User: A phenylalanine sits among valines and leucines on the strands of my target, the NTF2 fold domain-containing protein from Microvirga aerophila. My binder is a nanobody, numbered sequentially.

Target: MTSSALAQVPAEVEACRLSGLTALKERSPSIEHLTFDMESLAISKANTRVEDTPIRMVIMGEAYLQREKSDKPNRFVCLVSDKGKVVLTFFTEQ

Starting nanobody: EVQLVESGGGLVQPGGSLRLSCAASGRTSGVILMGWFRQAPGQEREFVALIVTVVGIIDYSDSAKGRFTISRDNAKNTVYLQMNSLKPEDTGVYFCAAQRLYRSTFQYWGQGTQVTVSS

Backbone model:
Amino acid sequence: MTSSALAQVPAEVEACRLSGLTALKERSPSIEHLTFDMESLAISKANTRVEDTPIRMVIMGEAYLQREKSDKPNRFVCLVSDKGKVVLTFFTEQ
Amino acid sequence: EVQLVESGGGLVQPGGSLRLSCAASGRTSGVILMGWFRQAPGQEREFVALIVTVVGIIDYSDSAKGRFTISRDNAKNTVYLQMNSLKPEDTGVYFCAAQRLYRSTFQYWGQGTQVTVSS
């Protein structure tokens, strides 16, 4: 077994990445990669709701949407419910 | 069925200030994200500021940090953008946008309000 000691990525962060990639492909089908800048992440607990959906976690940070000549990241916001489901993923554009 | 109406744009000299307003009406209960974007002629629309409505978390573009302030009046479903120390580079049409839960993109946009910064 490899000794890959990757820093553990919270499951919610990976859920945000996967949901975000799916959403980006709907808008721009040529996008094939989404990478978070893990050092930029801000993860906060929440105790609130929107309509009937409890919101428990907010994740914000910087992300790279595709290999481009620009090196400027996009900022994102991701909200996660009490059941680990991504409720919102938003990306700003460069 | 969410309508967004911006106001507060205008002509101002460099170094001046403007306060933009965005009033949301209709079925606003599921709106969880509101923000401001701007577009200069010949440029792509760019992010300025956002607020995550139910938790009050705020983010700014690099060009807005330190000069612009986003705020919200929950009772009136209104979001504001206070713009100080304006520069000619801030000239453009400013759009308010809103996003509902379980959506991946902004679905609702205002018509925009013109901000012109020139001497």
């Amino acid at each position: 077994m490899t000794s890959s000691a990757l820093a553990q990525v919270p499951a919610e962060v990976e859920a945000c990445r996967l949901s975000g990639l799916t959403a980006l492909k709907e808008r721009s089908p040529s996008i094939e990669h989404l990478t978070f800048d893990m050092e930029s992440l801000a993860i906060s607990k929440a105790n609130t709701r929107v309509e009937d959906t409890p919101i428990r976690m907010v994740i914000m940070g910087e992300a790279y949407l595709q290999r481009e000549k620009s090196d400027k990241p996009n900022r994102f916001v991701c909200l996660v419910s009490d059941k680990g489901k991504v409720v919102l993923t938003f990306f700003t554009e460069q | 069925e969410v309508q967004l109406v911006e106001s507060g744009g205008g002509l101002v000299q460099p170094g001046g200030s403007l306060r933009l307003s965005c009033a949301a009406s209709g079925r606003t209960s599921g709106v969880i994200l509101m923000g401001w974007f701007r577009q200069a002629p010949g440029q792509e629309r760019e992010f300025v500021a956002l607020i995550v409505t139910v938790v009050g978390i705020i983010d700014y573009s690099d060009s807005a940090k330190g000069r612009f302030t986003i705020s919200r009046d929950n009772a009136k479903n209104t979001v504001y953008l206070q713009m100080n120390s304006l520069k000619p580079e801030d000239t453009g049409v400013y759009f308010c946008a809103a996003q509902r839960l379980y959506r991946s993109t902004f679905q609702y946009w205002g018509q925009g309000t013109q901000v012109t910064v020139s001497s």

How do they meet?

Model: All structures and outcomes here come from computation, not experiment. The nanobody's three CDR loops cover a hydrophobic patch that includes the target's Val50, Leu79, Leu88 and Phe90, with salt bridges to the target's Glu51 and Arg75. Each trial makes one nanobody edit to the baseline, the best design so far.

User: Does Val55Pro bring about stronger binding than the starting design?

Model: No, predicted binding weakens. Val55, in CDR2, rests against the target's Val58, whereas the proline variant cannot be placed reliably. Proline restricts the backbone and removes an amide hydrogen, which may distort the loop.

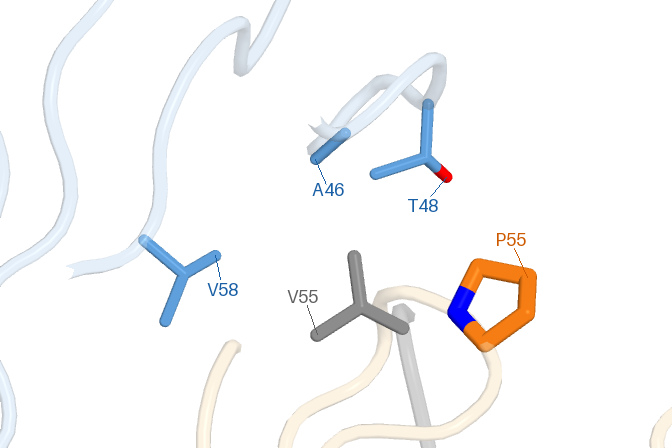
Val55Pro near the target's Ala46, Thr48 and Val58, with the old side chain gray, the new one orange and target residues blue. The close-ups each come from a single predicted structure, whose polar contacts are dashed; the text goes by what most predictions agree on, which may be fewer bonds.

User: Would you expect Ile32Lys to destabilise the complex?

Model: Yes, it is predicted to be greatly destabilised. Ile32 in CDR1 nestles among the target's Val50, Leu79 and Leu88. With lysine, no trustworthy arrangement emerges, probably because burying a charge among hydrocarbon side chains is costly.

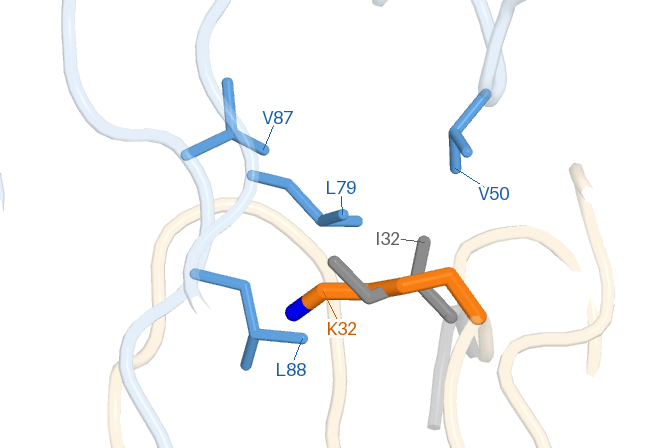
Ile32Lys laid onto the earlier pose, by the target's Val50, Leu79, Val87 and Leu88.

User: How do you rate Ser29Arg: helps, hurts or neutral?

Model: It is predicted to hurt. Ser29 in CDR1 hydrogen-bonds to the target's Glu51, while arginine only grazes that residue and Val50. No salt bridge replaces the hydrogen bond, perhaps because arginine is too long for so close a partner.

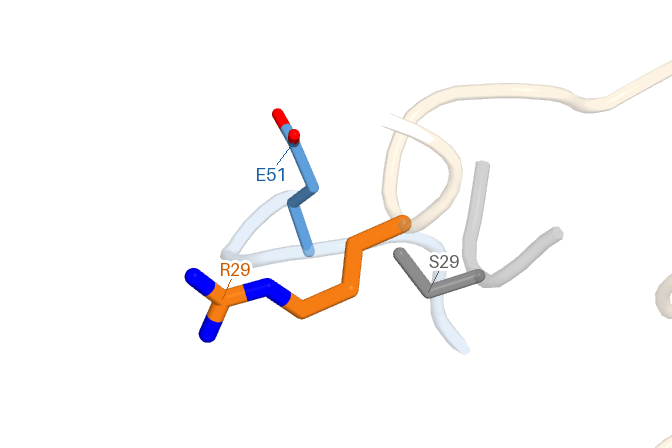
Ser29Arg beside the target's Glu51.

User: Does Ser104Arg make the association less stable?

Model: No, computed stability is about the same. Ser104 in CDR3 touches Ala23 on a target helix. Arginine keeps that contact, reaches the target's Thr22 and forms a salt bridge with its Glu26. Competition from water may leave such a peripheral charge pair worth little. Serine stays.

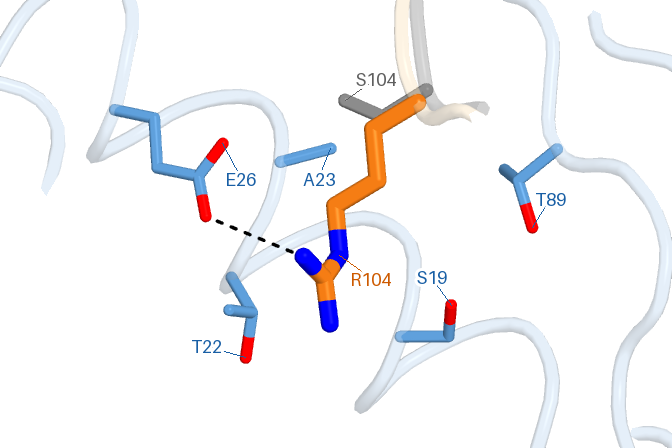
Ser104Arg with the target's Thr22, Ala23 and Glu26.

User: Does Gly30Lys give stronger binding than the baseline?

Model: No, binding is predicted to weaken. Gly30 in CDR1 only brushes the target's Val50 and Glu51. Lysine leans on Glu51 without forming a salt bridge, and the nanobody's Arg100 loses its own bridge to that glutamate. A long, charged side chain may crowd this corner.

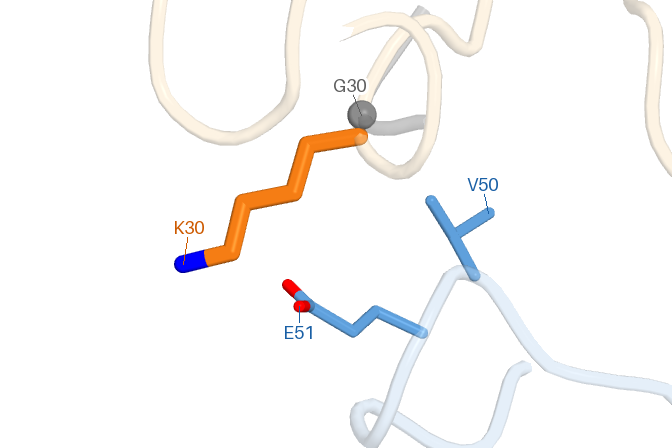
Gly30Lys next to the target's Val50 and Glu51.

User: Would you expect Arg27Asn to destabilise the complex?

Model: No, predicted stability stays about level. Arg27 in CDR1 hardly reaches the target's Glu51, and asparagine makes no lasting contact, so there seems little to lose. The baseline keeps arginine.

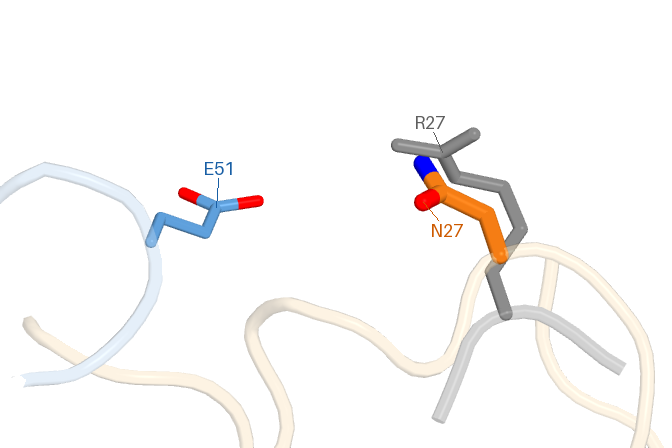
Arg27Asn and the target's Glu51.

User: Does Gln99Ile help, hurt or make no difference?

Model: It helps in the predictions, and Ile99 joins the baseline. Gln99 in CDR3 lies against the target's Leu88, while isoleucine settles against Phe90. A hydrocarbon side chain plausibly suits this oily surface better than a polar amide. The nanobody's Leu101 also gains contact with the target's Val87, though its Phe47 and Ser104 slip off the target's Thr92 and Ala23.

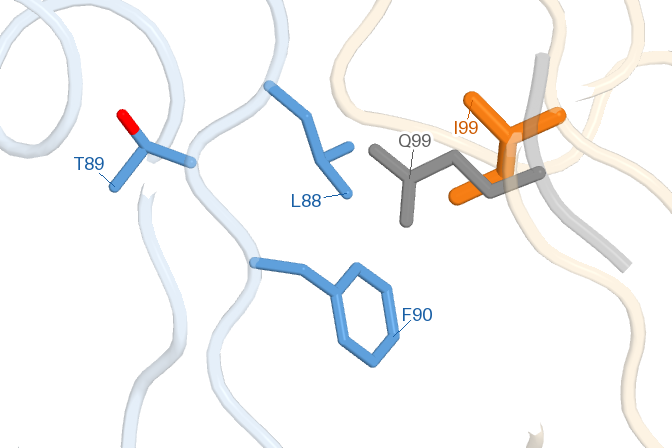
Gln99Ile by the target's Leu88, Thr89 and Phe90.

User: Does Ile32Val make the association less stable?

Model: No, the modelled association becomes more stable, so Val32 is carried forward. Valine keeps isoleucine's contacts with the target's Val50 and Leu79 but gives up Leu88. The nanobody's Leu33 and Leu50 now reach the target's Val77, with Leu50 leaving Phe90. Trimming one carbon may let the neighbouring residues seat more comfortably.

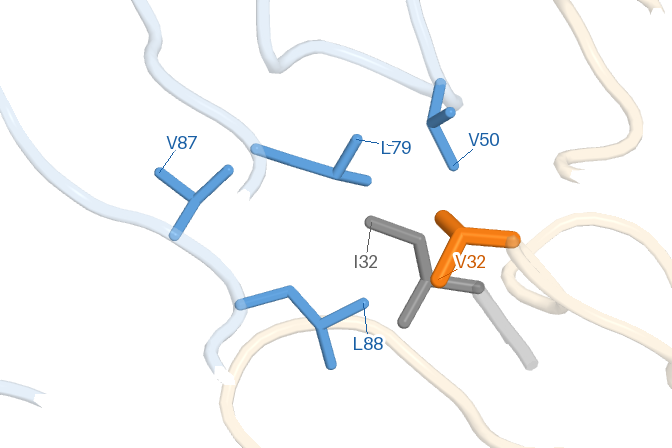
Ile32Val among the target's Val50, Leu79, Val87 and Leu88.

User: Does Ile57Phe strengthen binding?

Model: No, predicted binding is weaker. Ile57 in CDR2 spans the target's Val58 and Met60, but phenylalanine holds only Met60. The nanobody's Leu33 and Leu50 also lose the target's Val77, and although other contacts form, the rigid ring appears to fit less well.

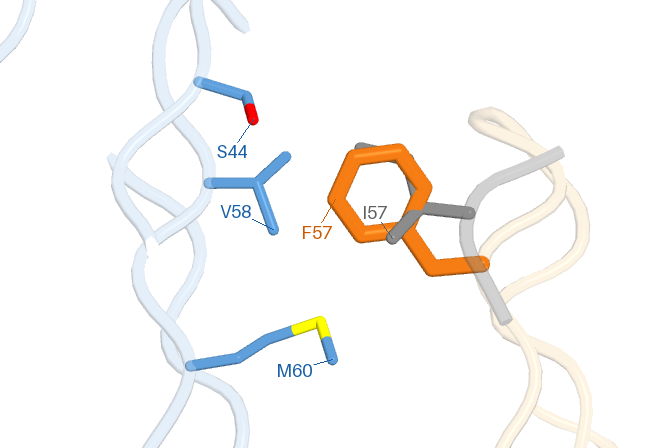
Ile57Phe near the target's Ser44, Val58 and Met60.

User: Is Leu50Ala likely to destabilise the complex?

Model: Yes, destabilisation is predicted. The nanobody's Leu50, in CDR2, presses on the target's Val77, whereas alanine manages only a faint touch on Phe90. Neighbouring contacts rearrange, but a methyl group probably leaves too much of leucine's space unfilled.

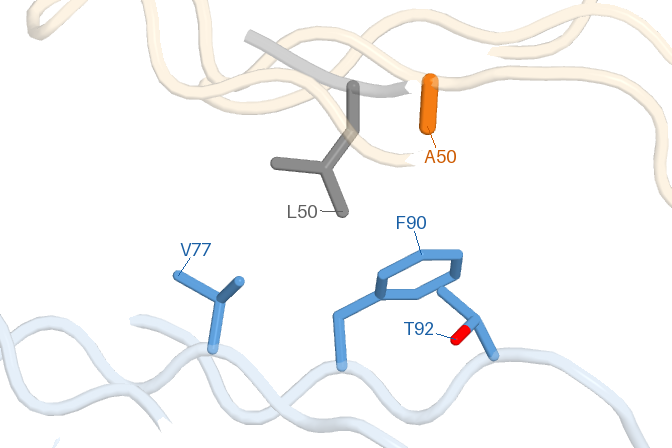
Leu50Ala with the target's Val77, Phe90 and Thr92.

User: How does Val54Trp rate?

Model: It is expected to hurt. Val54 in CDR2 fits against the target's Thr48 and Val50, which tryptophan merely skims despite its size. The nanobody's Val55 picks up the target's Ala46 and Thr48, and its Gly30 gains a backbone hydrogen bond to the target's Glu51, apparently without making up for the lost fit.

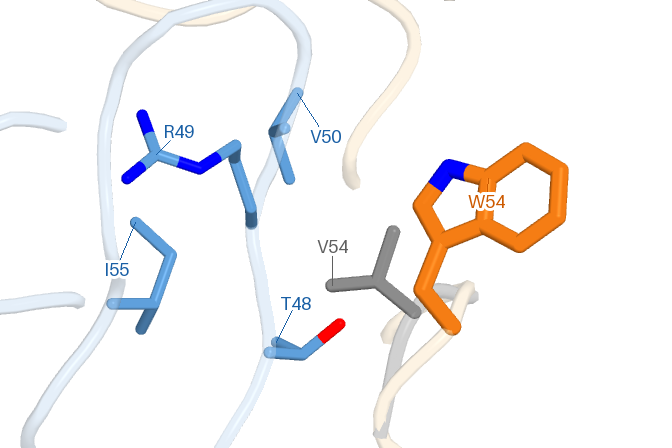
Val54Trp beside the target's Thr48, Arg49, Val50 and Ile55.

User: Does Leu101Ser make the association less stable?

Model: Yes, far less stable in the predictions. Leu101 in CDR3 lodges among the target's Val50, Thr53 and Val87, while serine scarcely reaches the two valines. Being short and polar, it probably leaves this hydrophobic spot uncovered, which suggests that the leucine is an anchor.

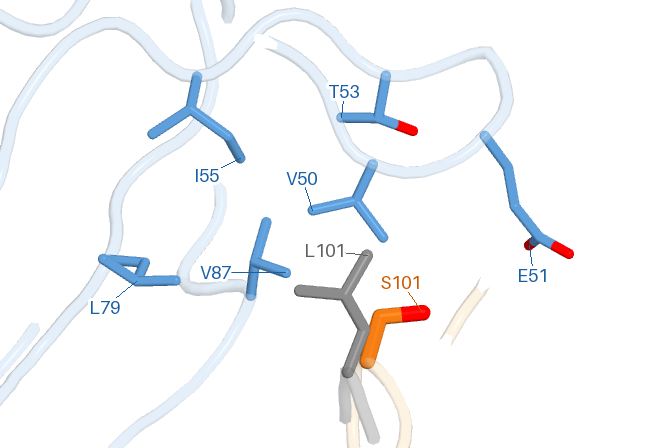
Leu101Ser among the target's Val50, Thr53, Leu79 and Val87.

User: Does Ser104Asn bring about stronger binding?

Model: No, predicted binding roughly matches the baseline. Ser104 now makes only glancing contacts. Asparagine meets the target's Ala23 and makes a hydrogen bond involving backbone with its Arg27, but the nanobody's Thr105 and Val52 lose the target's Arg27 and Leu79, respectively. The gains and losses may cancel, and serine stays.

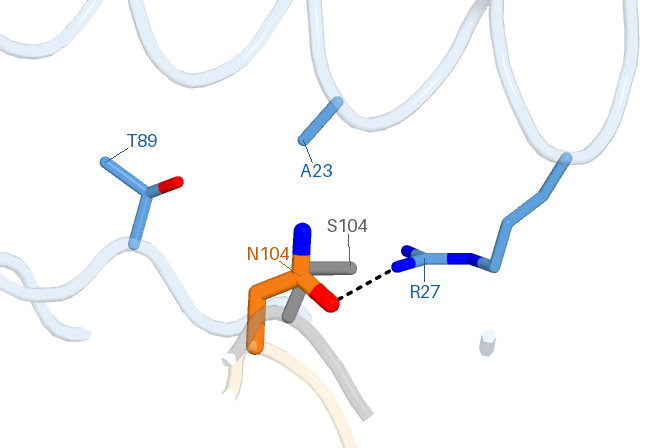
Ser104Asn near the target's Ala23, Arg27 and Thr89.

User: Would you expect Ser104Lys to destabilise the complex?

Model: No, computed stability is essentially unchanged. Serine's light touches give way to a lysine with no consistent target contact. With arginine and asparagine also neutral, this position seems to contribute little, and the edit is not kept.

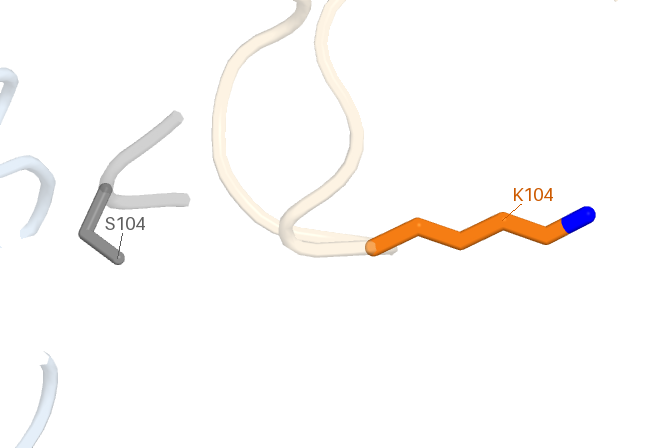
Ser104Lys with the old binder laid onto the new pose, and no target residue close enough to draw.

User: Does Val32Leu help, hurt or come out neutral?

Model: It is predicted to hurt badly. Leucine retains valine's contacts with the target's Val50 and Leu79 and adds Leu88, while the nanobody's Leu33 and Leu50 lose the target's Val77. Isoleucine touches the same three residues, so the contacts alone cannot explain so large a drop. Shape may matter: valine and isoleucine branch right next to the backbone, whereas leucine carries its bulk farther out.

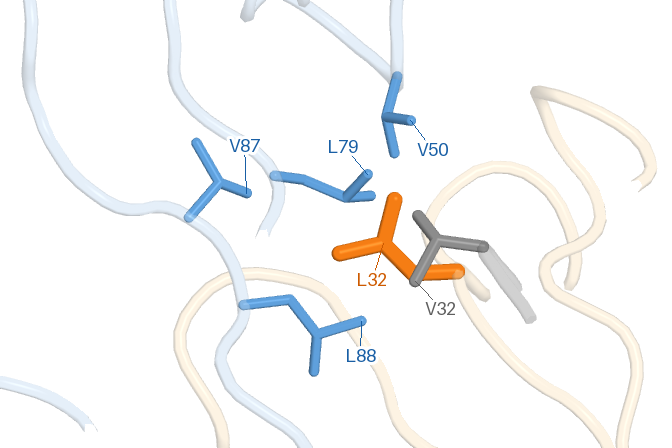
Val32Leu among the target's Val50, Leu79, Val87 and Leu88.

User: Does Ile58Pro make the association less stable?

Model: No, it is predicted to become more stable, and Pro58 enters the baseline. Both side chains at this CDR2 position only graze the target's Met60, so direct contact does not explain the gain. The nanobody's Leu33 gains the target's Leu88, however, and its Leu50 gains Phe90. Proline may hold the backbone in a shape that favors this packing.

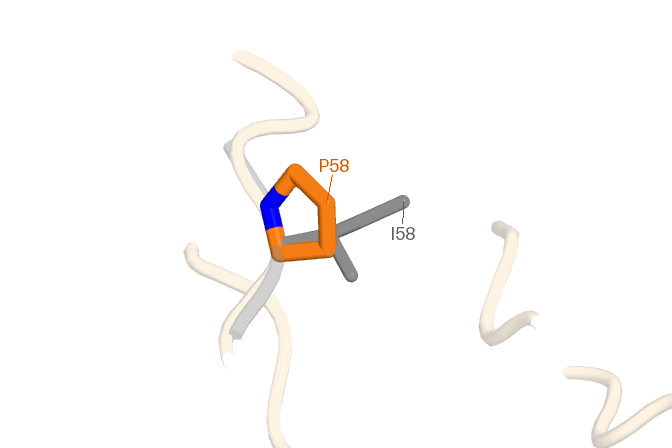
Ile58Pro, with no target residue close enough to draw.

User: Does Gly30Ser give stronger binding than the baseline?

Model: No, predicted binding is about equal, and glycine stays. Serine, like glycine, just brushes the target's Val50 and Glu51. The nanobody's Arg100 loses its salt bridge to Glu51, as it does with lysine here, so that loss alone probably does not explain lysine's penalty. Bulk or charge is the likelier cause.

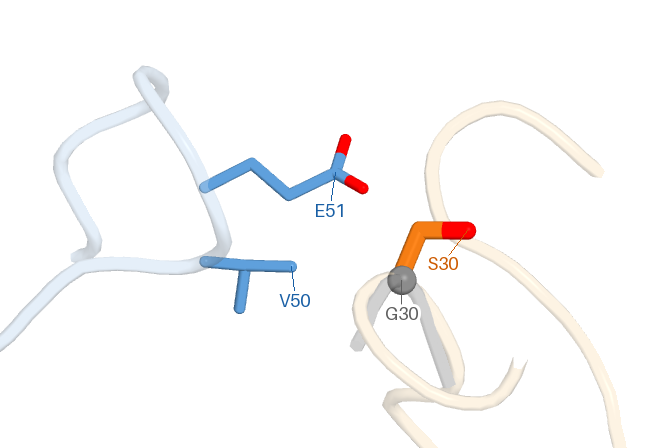
Gly30Ser next to the target's Val50 and Glu51.

User: Would you expect Tyr102Phe to destabilise the complex?

Model: No, stability is expected to stay much the same. Tyr102 in CDR3 lies against the target's Lys85 and Val87, and its backbone hydrogen-bonds to that of Val87. Phenylalanine loses only the Lys85 contact, so the hydroxyl seems dispensable. The baseline keeps tyrosine.

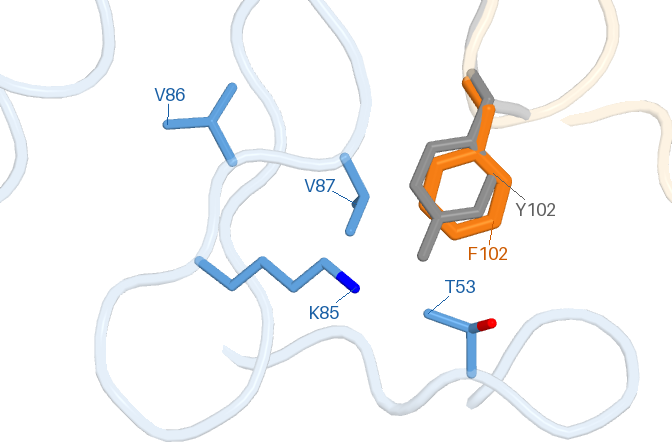
Tyr102Phe with the target's Thr53, Lys85, Val86 and Val87.

User: Which design comes out best overall?

Model: The one carrying Gln99Ile, Ile32Val and Ile58Pro. Its predicted binding is far better than the starting design's, and its interface is modelled with confidence.

Final nanobody: EVQLVESGGGLVQPGGSLRLSCAASGRTSGVVLMGWFRQAPGQEREFVALIVTVVGIPDYSDSAKGRFTISRDNAKNTVYLQMNSLKPEDTGVYFCAAIRLYRSTFQYWGQGTQVTVSS

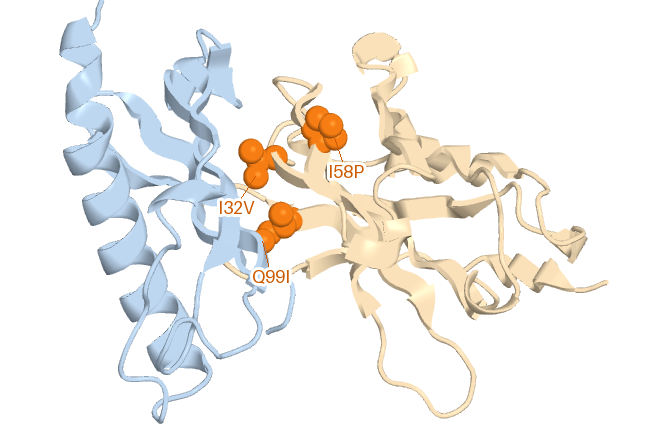
The whole final complex, with the target pale blue, the binder pale orange and side chains that differ from the start as orange spheres.

User: What does this target want from a binder?

Model: The predictions favor well-fitted hydrophobic side chains across its strands. On the nanobody, that means a small, branched valine at 32 against the target's Val50 and Leu79, leucine at 101 against Val50, Thr53 and Val87, and isoleucine at 99 by Leu88 and Phe90. In CDR2 they favor leucine at 50 over the target's Val77 and Phe90, valine at 54, isoleucine at 57 and proline at 58.

Around that core, they favor keeping the nanobody's Ser29 for its hydrogen bond to the target's Glu51. Either tyrosine or phenylalanine serves at 102, where the backbone pairs with the target's Val87, while nanobody positions 27 and 104 tolerate the polar replacements tried.

They disfavor lysine or leucine at 32, shrinking the leucines at 50 and 101, large aromatic rings at 54 and 57, proline at 55, and long positive side chains at 29 and 30, even with the target's glutamate close by.